# Designing a minibinder against gamma-glutamylaminecyclotransferase

The target is gamma-glutamylaminecyclotransferase: MNCSVILAQMTYIFVYGTLKRGQPNYYRMLDAANGKAEYCGRARTVEKYPLVIAGRYNIPFLLNEPGEGQRVHGEIYSVDDQMLSFLDRFESCPTIYQRTNVKLEVDEWVGEGSDSPKVGSIFEAFVYSTTTYQPEWRSNPTYESYDAYGDHGLAYVGREARDE

The starting minibinder is: SERVRRAANRFEVAKAKFEWAVRYFEFLVRMYKRLLAAGPLATEEQKRRQRRKIAKARRTVIRKRRQAVRAYRQLKREIAAQ

Predicted complex (target, then binder):
Amino acid sequence: MNCSVILAQMTYIFVYGTLKRGQPNYYRMLDAANGKAEYCGRARTVEKYPLVIAGRYNIPFLLNEPGEGQRVHGEIYSVDDQMLSFLDRFESCPTIYQRTNVKLEVDEWVGEGSDSPKVGSIFEAFVYSTTTYQPEWRSNPTYESYDAYGDHGLAYVGREARDE
Amino acid sequence: SERVRRAANRFEVAKAKFEWAVRYFEFLVRMYKRLLAAGPLATEEQKRRQRRKIAKARRTVIRKRRQAVRAYRQLKREIAAQ
Repeated sequence: MNCSVILAQMTYIFVYGTLKRGQPNYYRMLDAANGKAEYCGRARTVEKYPLVIAGRYNIPFLLNEPGEGQRVHGEIYSVDDQMLSFLDRFESCPTIYQRTNVKLEVDEWVGEGSDSPKVGSIFEAFVYSTTTYQPEWRSNPTYESYDAYGDHGLAYVGREARDE
Repeated sequence: SERVRRAANRFEVAKAKFEWAVRYFEFLVRMYKRLLAAGPLATEEQKRRQRRKIAKARRTVIRKRRQAVRAYRQLKREIAAQ
């Protein structure tokens, strides 16, 4: 198959935690040394998922328990293979998080072409969720939207702030 | 040019790190004010611990600001060299 004239391959990733705009790790999405990521829009999961804050560093975890918790709000990014590889490493995939498919309802899309998903339409992307979590986390509060320094009081501890 | 684009990206990243460091510092200051408002319910150990977090966050803000200024100056140099 001759792919020489095909557009660069891009993967869609849904982020719900510290990688979102205005959150502590967003700069990693901007950094061209990690690869290319382009913001596409906002969405919410079609299924409910428990989004919890857990562990000694107050990390947001999307528990892969569809039907439980709440519909989760987040952002969609188009990423190249380099950025996808970086994100898999950053998320310690597959040990801590697994990259799985998720169905999303589009809330906003940047772009005006005929190929752009319409608001309210169903869009599939990859997400980093986990089934390898401590059972006690299921008793933690769940959230619709993550804010690292929100009213929950469980402030995220960035990697640079951990016992360096 | 590619050199300018690379320098611009490095500045964009450094700026985002600085802006987040400021947000975290401001958050810690707000938490300290809430702790003081609790009056006798706030222990001296809690106050000391929070002040230490604030001091560390302030040092990070200063470091990130310097990094952003350096990246901006490098971007200006690359633009001038075109």

All structures and outcomes here are computed, so statements about binding describe the quality of a predicted interface that no experiment has tested.

## Helix 1 beside target Tyr27, Leu30 and Ala32

The first design makes the binder mutations Asn9Ile and Tyr24Ile, and predicted affinity falls sharply. In the parent sequence, meaning the best design so far, Asn9 hydrogen-bonds to the backbone of target Leu30 and Ala32, while Tyr24 rests against target Tyr149. Isoleucine has neither an amide nor an aromatic ring. Either loss could matter, but the mutant cannot be placed reliably on the target.

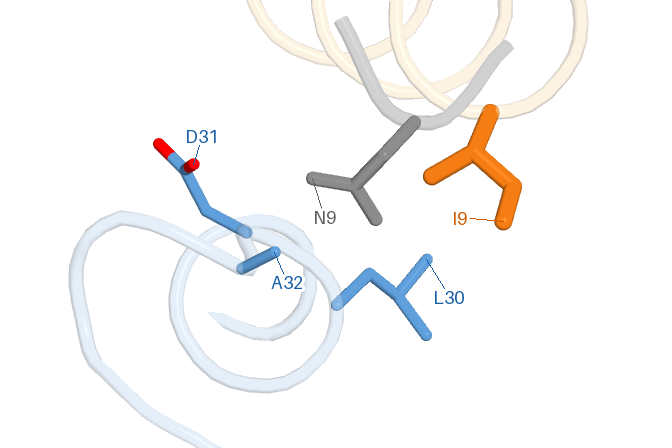
Asn9Ile beside target Leu30, Asp31 and Ala32, with the old side chain gray, the new one orange and target residues blue. In every panel, a dashed line is a polar contact in that particular model; the discussion ignores those that don't recur across predictions.

Pairing Asn9Trp with Lys56Val also ranks far lower. Lys56, on the binder's helix 2, normally hydrogen-bonds to the backbone of target Ala161, so both mutations replace side chains that hold the target's main chain. No dependable pose emerges to show which is more costly.

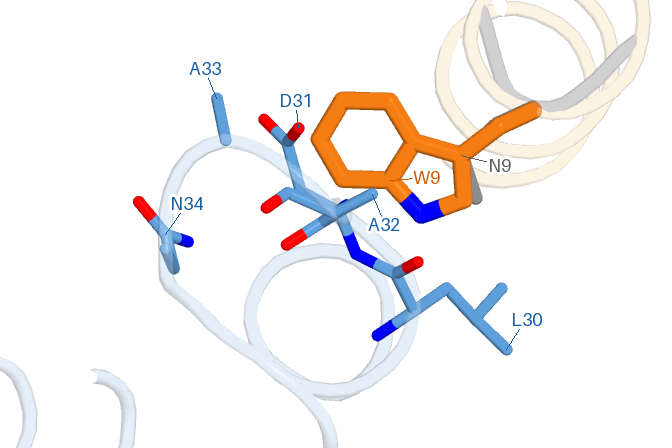
Asn9Trp laid onto the parent's pose, near target Leu30 through Asn34.

Ala16Ile and Lys17Met together are expected to reduce affinity greatly. Both original residues lie against target Tyr27. A branched isoleucine may crowd that ring, and methionine removes a charge, but the mutant's placement is too uncertain to confirm either explanation.

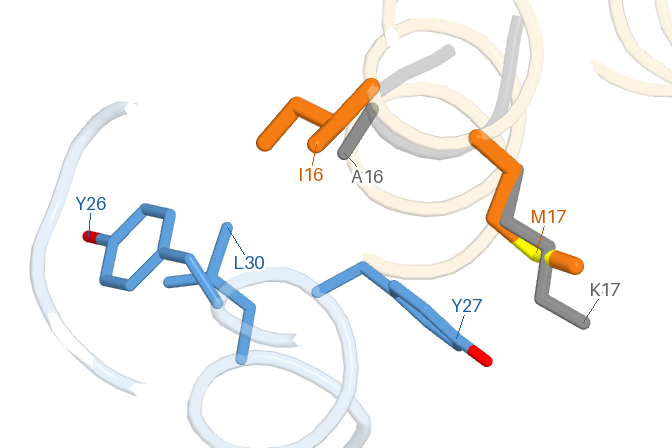
Ala16Ile and Lys17Met with target Tyr26, Tyr27 and Leu30.

With Val13Ala and Lys17His, predicted affinity again falls steeply. Binder Val13 nestles among target Tyr27, Leu30 and Asp31. Alanine would fill less of that space, while histidine would put a ring where lysine's flexible chain meets target Tyr27. These remain inferences, since no clear binding mode is predicted.

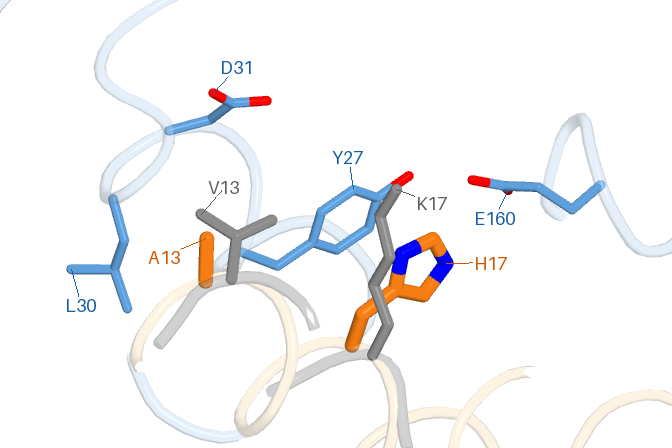
Val13Ala and Lys17His with target Tyr27, Leu30, Asp31 and Glu160.

## Along helix 1, between target Leu30 and the Tyr149 loop

The design carrying Ser1Gly and Phe27Tyr ranks higher and becomes the parent sequence. Binder position 1 lies in a loop and has no persistent target contact before or after. At position 27, tyrosine keeps phenylalanine's packing against target Tyr149 and Ala155 and adds a hydroxyl, which may suit the polar backbone of this loop. Location makes Phe27Tyr the likelier contributor, although this design does not separate the two.

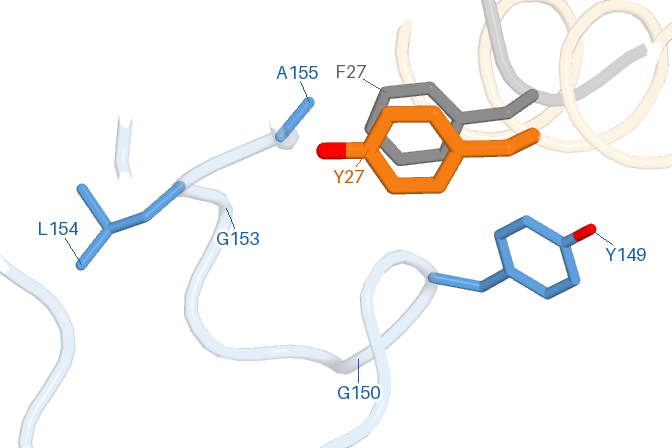
Phe27Tyr beside target Tyr149, Gly153 and Ala155.

Adding Val13His and Trp20Phe to this new parent is expected to reduce affinity severely. Binder Trp20 spans target Gln23, Pro24, Ala148 and Tyr149, a surface that phenylalanine would cover less fully. Histidine meanwhile brings a larger, polar ring into Val13's mostly nonpolar site. The resulting complex is too uncertain to assign new contacts.

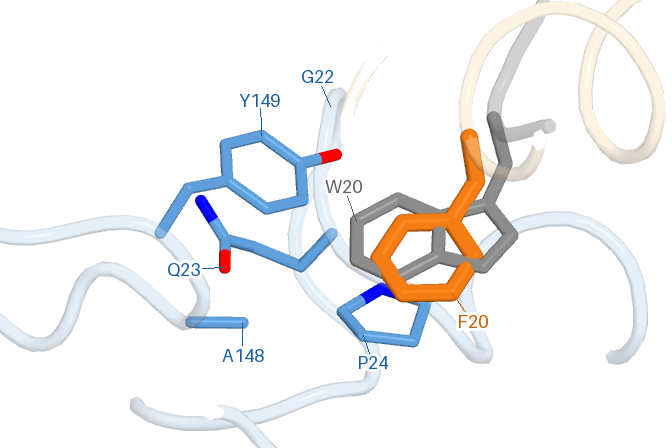
Trp20Phe among target Gln23, Pro24, Ala148 and Tyr149.

Predicted affinity falls when Trp20Leu is combined with Tyr27Ile. Leu20 touches target Pro24 and Tyr27 but no longer reaches Gln23, Ala148 or Tyr149, and Ile27 keeps target Tyr149 while losing Ala155. The binder also moves, and its Val13 and Ala16 lose contact with target Tyr27. Smaller aliphatic side chains apparently hold the helix in a less favorable position.

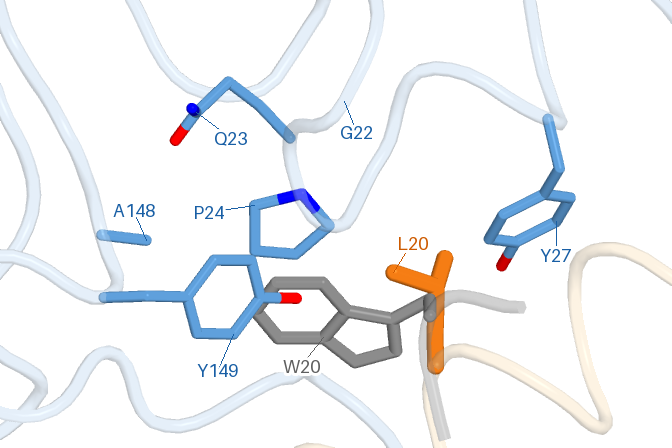
Trp20Leu with target Gln23, Pro24, Tyr27 and Tyr149.

Asn9Ser with Arg23Tyr ranks far below the parent sequence, and its pose is unresolved. Serine is polar but may be too short to reproduce Asn9's bonds to the target backbone. Binder Arg23 lies along target Tyr149, where a rigid, neutral ring may be a poor substitute for a flexible, charged chain.

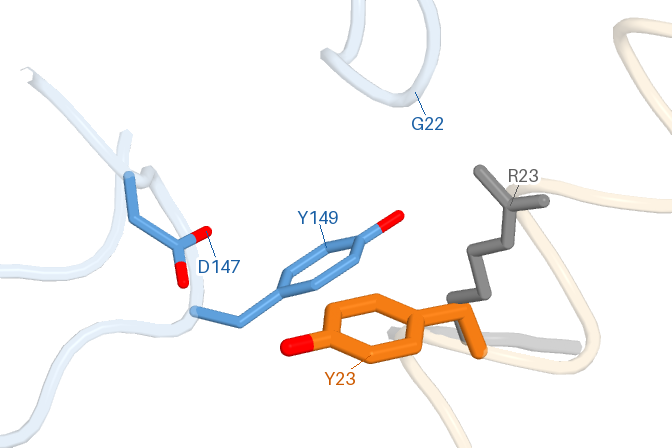
Arg23Tyr laid onto the parent's pose, with target Gly22, Asp147 and Tyr149.

Next come Glu12Arg and Tyr27Phe, and predicted affinity falls a long way. Binder Glu12 packs against target Leu30, which Arg12 only grazes. Phe27 still meets target Tyr149 and Ala155, and binder Arg30 even gains a hydrogen bond to the Tyr149 backbone. These modest contact changes do not explain so large a drop.

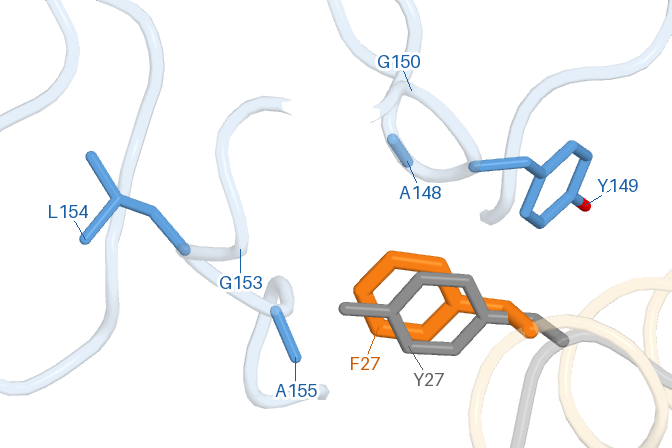
Tyr27Phe with target Tyr149, Gly153 and Ala155.

The combination of Asn9Thr and Arg30Val is expected to reduce affinity substantially, and it yields no trustworthy pose. Binder Arg30 only brushes target Tyr149 in the parent, whereas Asn9 bonds to the backbone of target Leu30 and Ala32. Isoleucine, tryptophan, serine and threonine at position 9 all accompany large losses. This suggests that asparagine's amide geometry matters, though each replacement comes with a second mutation.

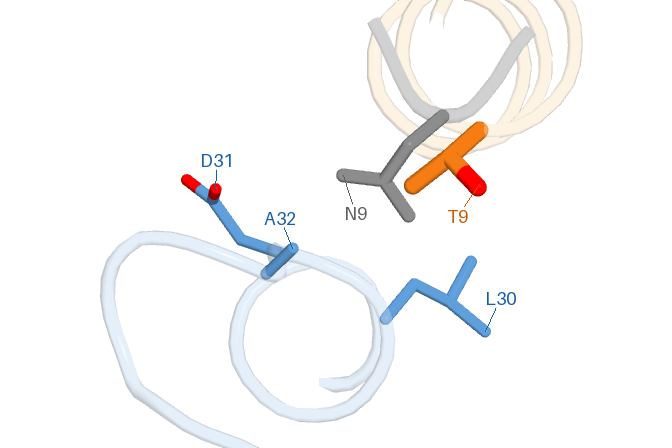
Asn9Thr beside target Leu30, Asp31 and Ala32.

## The flanks at target Leu30, Asp151 and Ala155

A design with Glu12Gln and Arg34Asp ranks lower. Gln12 retains only marginal contact with target Leu30. Binder Arg34 forms a salt bridge with target Asp151, but Asp34 finds no lasting partner. Replacing an attractive charge with one that would repel Asp151 plausibly contributes, alongside the looser packing.

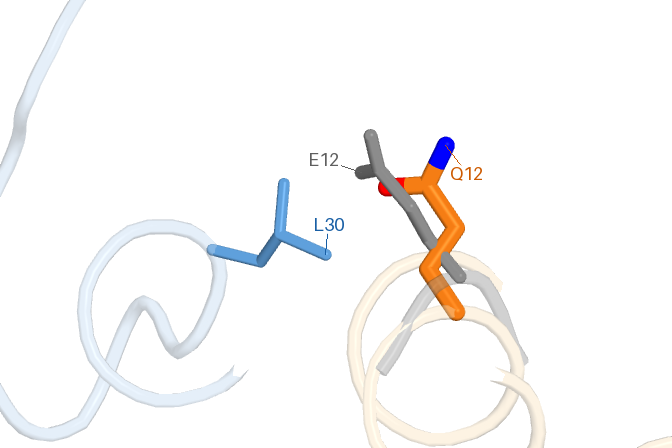
Glu12Gln next to target Leu30.

Ala16Met and Tyr27Trp leave predicted affinity about the same, so the parent sequence stays. Met16 reaches target Tyr26 and Leu30 as well as Tyr27, and Trp27 keeps target Tyr149 and Ala155. Binder Tyr24 picks up target Ala161, and binder Arg63 forms a salt bridge with target Glu160. However, binder Glu12 and Val13 both lose their packing against target Leu30, so gains and losses may cancel.

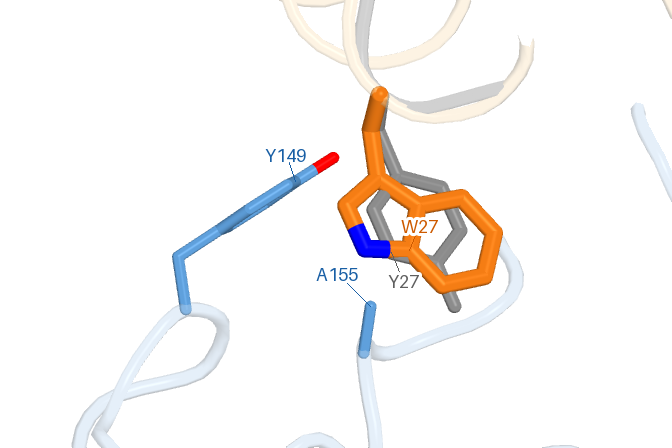
Tyr27Trp with target Tyr149 and Ala155, the old binder laid onto the new pose.

When Glu12Ile accompanies Val13Tyr, predicted affinity falls sharply. Both positions ordinarily touch target Leu30, and tyrosine may be too bulky for valine's place beside it, although there is no reliable complex to inspect. Alanine, histidine and tyrosine at position 13 all appear in much poorer designs, consistent with a site that prefers a compact, branched nonpolar group.

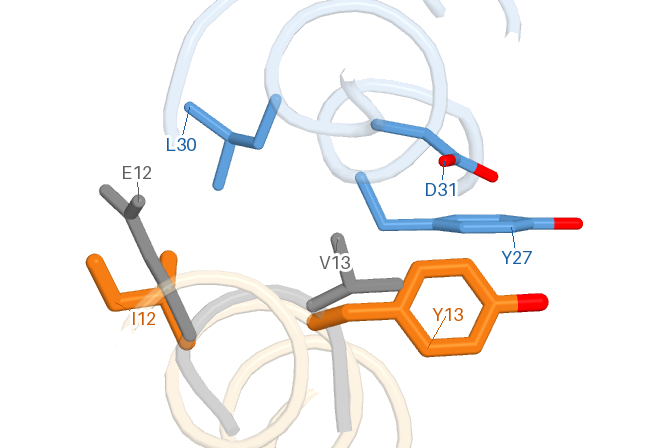
Val13Tyr and Glu12Ile with target Tyr27, Leu30 and Asp31.

Glu12Met plus Arg34Tyr is expected to reduce affinity. Despite being hydrophobic, Met12 hardly engages target Leu30 here. Tyr34 gives up the salt bridge to target Asp151 without a stable replacement, and binder Trp20 loses target Gln23. Both designs that remove Arg34 rank lower, which hints at its value, but both also alter position 12.

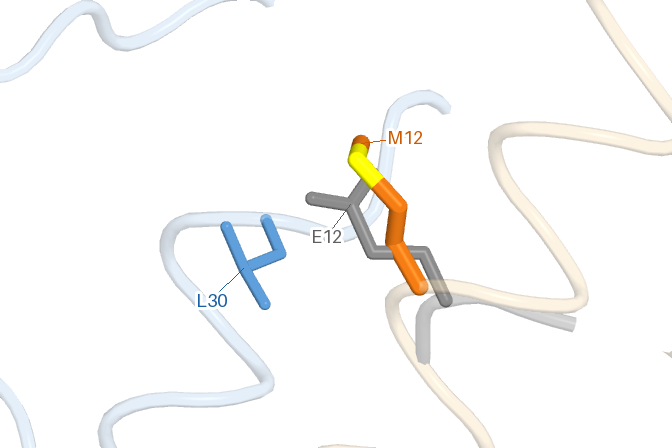
Glu12Met next to target Leu30.

## The target loops around Pro24 and Tyr149

With Tyr27Phe and Pro40Ser, the design ranks lower. Binder position 40 sits in a loop and makes no consistent target contact in either form. Phe27 lies against target Tyr149, Gly153 and Ala155, so lost packing does not explain the result. Every comparison of the two rings at binder position 27 favors the design with tyrosine, pointing to the hydroxyl, though losing proline could also affect the binder's fold.

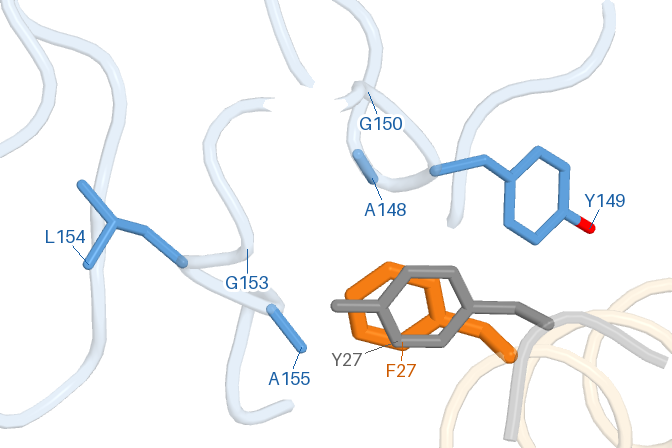
Tyr27Phe beside target Tyr149, Gly150, Gly153 and Ala155.

Glu12Arg and Trp20Asp are expected to enhance affinity greatly, and both pass into the parent sequence. Asp20 gives up tryptophan's broad packing, stays against target Pro24 and hydrogen-bonds to target Tyr149. Further along the helix, Arg23 gains packing against target Gly22, while Arg30 and Arg34 gain hydrogen bonds to the backbone of target Tyr149 and Asp151, respectively.

A short polar residue may let the helix settle against these loops. Smaller size alone seems insufficient, because the designs with leucine or phenylalanine here rank lower. Arg12 only skims target Leu30 and earlier appears in a much poorer design, so Asp20 is the likelier cause, although it is never tested alone.

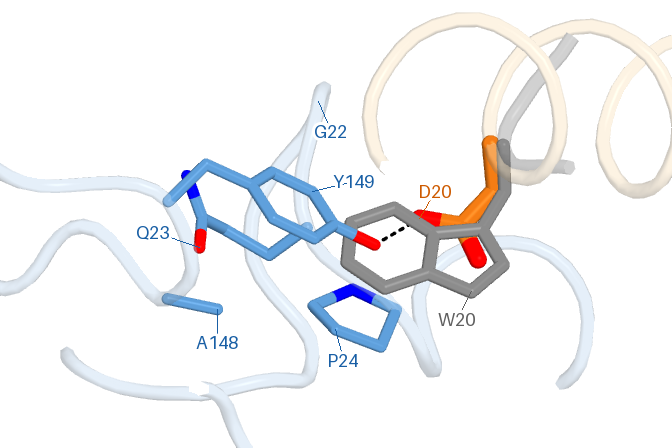
Trp20Asp among target Gly22, Gln23, Pro24, Ala148 and Tyr149.

Against this parent, Ala16Val with Arg23Thr ranks far lower. Val16 touches target Leu30 in addition to Tyr27. Thr23 keeps target Tyr149 but loses both the packing and the backbone hydrogen bond at target Gly22. The binder changes position, and Arg34's bond to the backbone of target Asp151 disappears. Threonine's short reach, valine's branching or both may disturb the polar network.

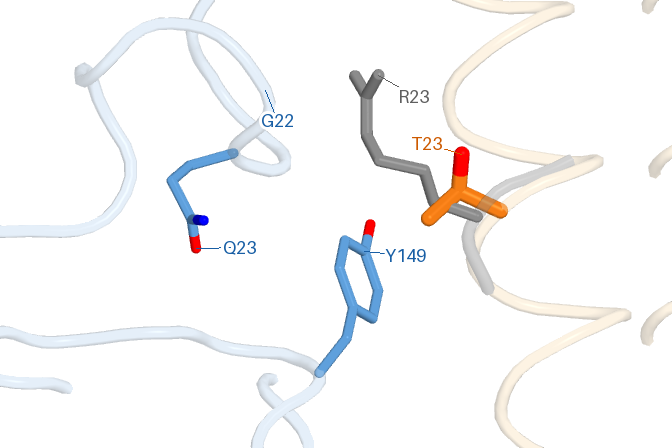
Arg23Thr with target Gly22, Gln23 and Tyr149.

Introducing Arg12Met and Tyr27Gly makes predicted affinity fall. In the current parent, binder Tyr27 lies against target Tyr149, Gly153 and Ala155 and hydrogen-bonds to the Gly153 backbone, suggesting a role for its hydroxyl. Glycine loses all of this, and binder Arg34 again loses its backbone bond to target Asp151. Met12 does pack against target Leu30, but apparently cannot compensate.

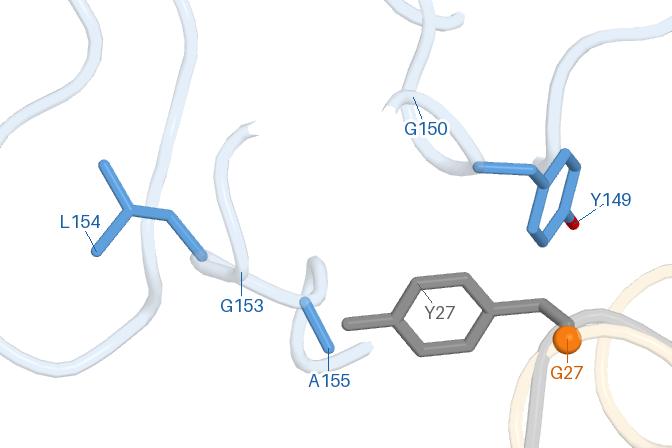
Tyr27Gly beside target Tyr149, Gly153 and Ala155.

## The interface as a whole

The best design carries Ser1Gly, Glu12Arg, Trp20Asp and Phe27Tyr, and ranks far higher than the start, with a confidently predicted interface. Its sequence is: GERVRRAANRFRVAKAKFEDAVRYFEYLVRMYKRLLAAGPLATEEQKRRQRRKIAKARRTVIRKRRQAVRAYRQLKREIAAQ

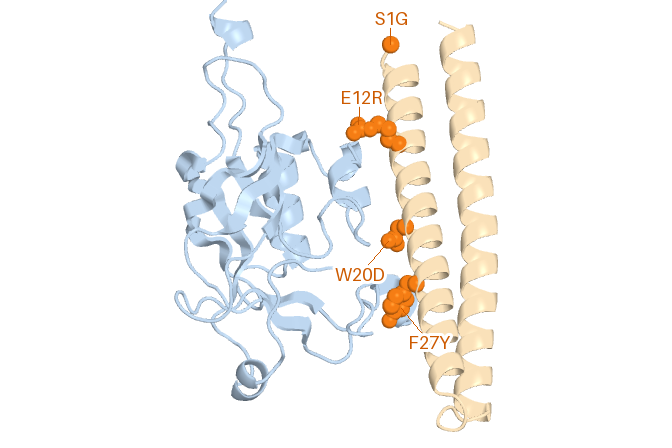
The whole final complex, with the target pale blue, the binder pale orange and side chains that differ from the start as orange spheres.

The predictions favor a binder whose helix 1 serves two neighboring regions. At the target's helical patch, they favor an amide at binder position 9 to bond with the backbone of Leu30 and Ala32, and a compact valine at 13. Binder Ala16 and Lys17 complete the packing around target Tyr27. Position 16 accommodates methionine in one design, whereas designs with branched valine or isoleucine there rank far lower.

At the target's loops, the predictions favor hydrogen bonding, much of it to backbone. A short, polar Asp20 engages target Tyr149, with binder Tyr24 packed against the same residue. Binder Tyr27 combines an aromatic surface with a bond to target Gly153. The long side chains of Arg23, Arg30 and Arg34 reach the backbone of target Gly22, Tyr149 and Asp151, respectively.

The predictions argue against replacing binder Asn9 or Val13, removing these arginines, or stripping the ring from position 27. They also caution against assuming that the largest hydrophobic contact is best, as position 20 illustrates. Because every design changes two residues, each preference for a single position remains an inference.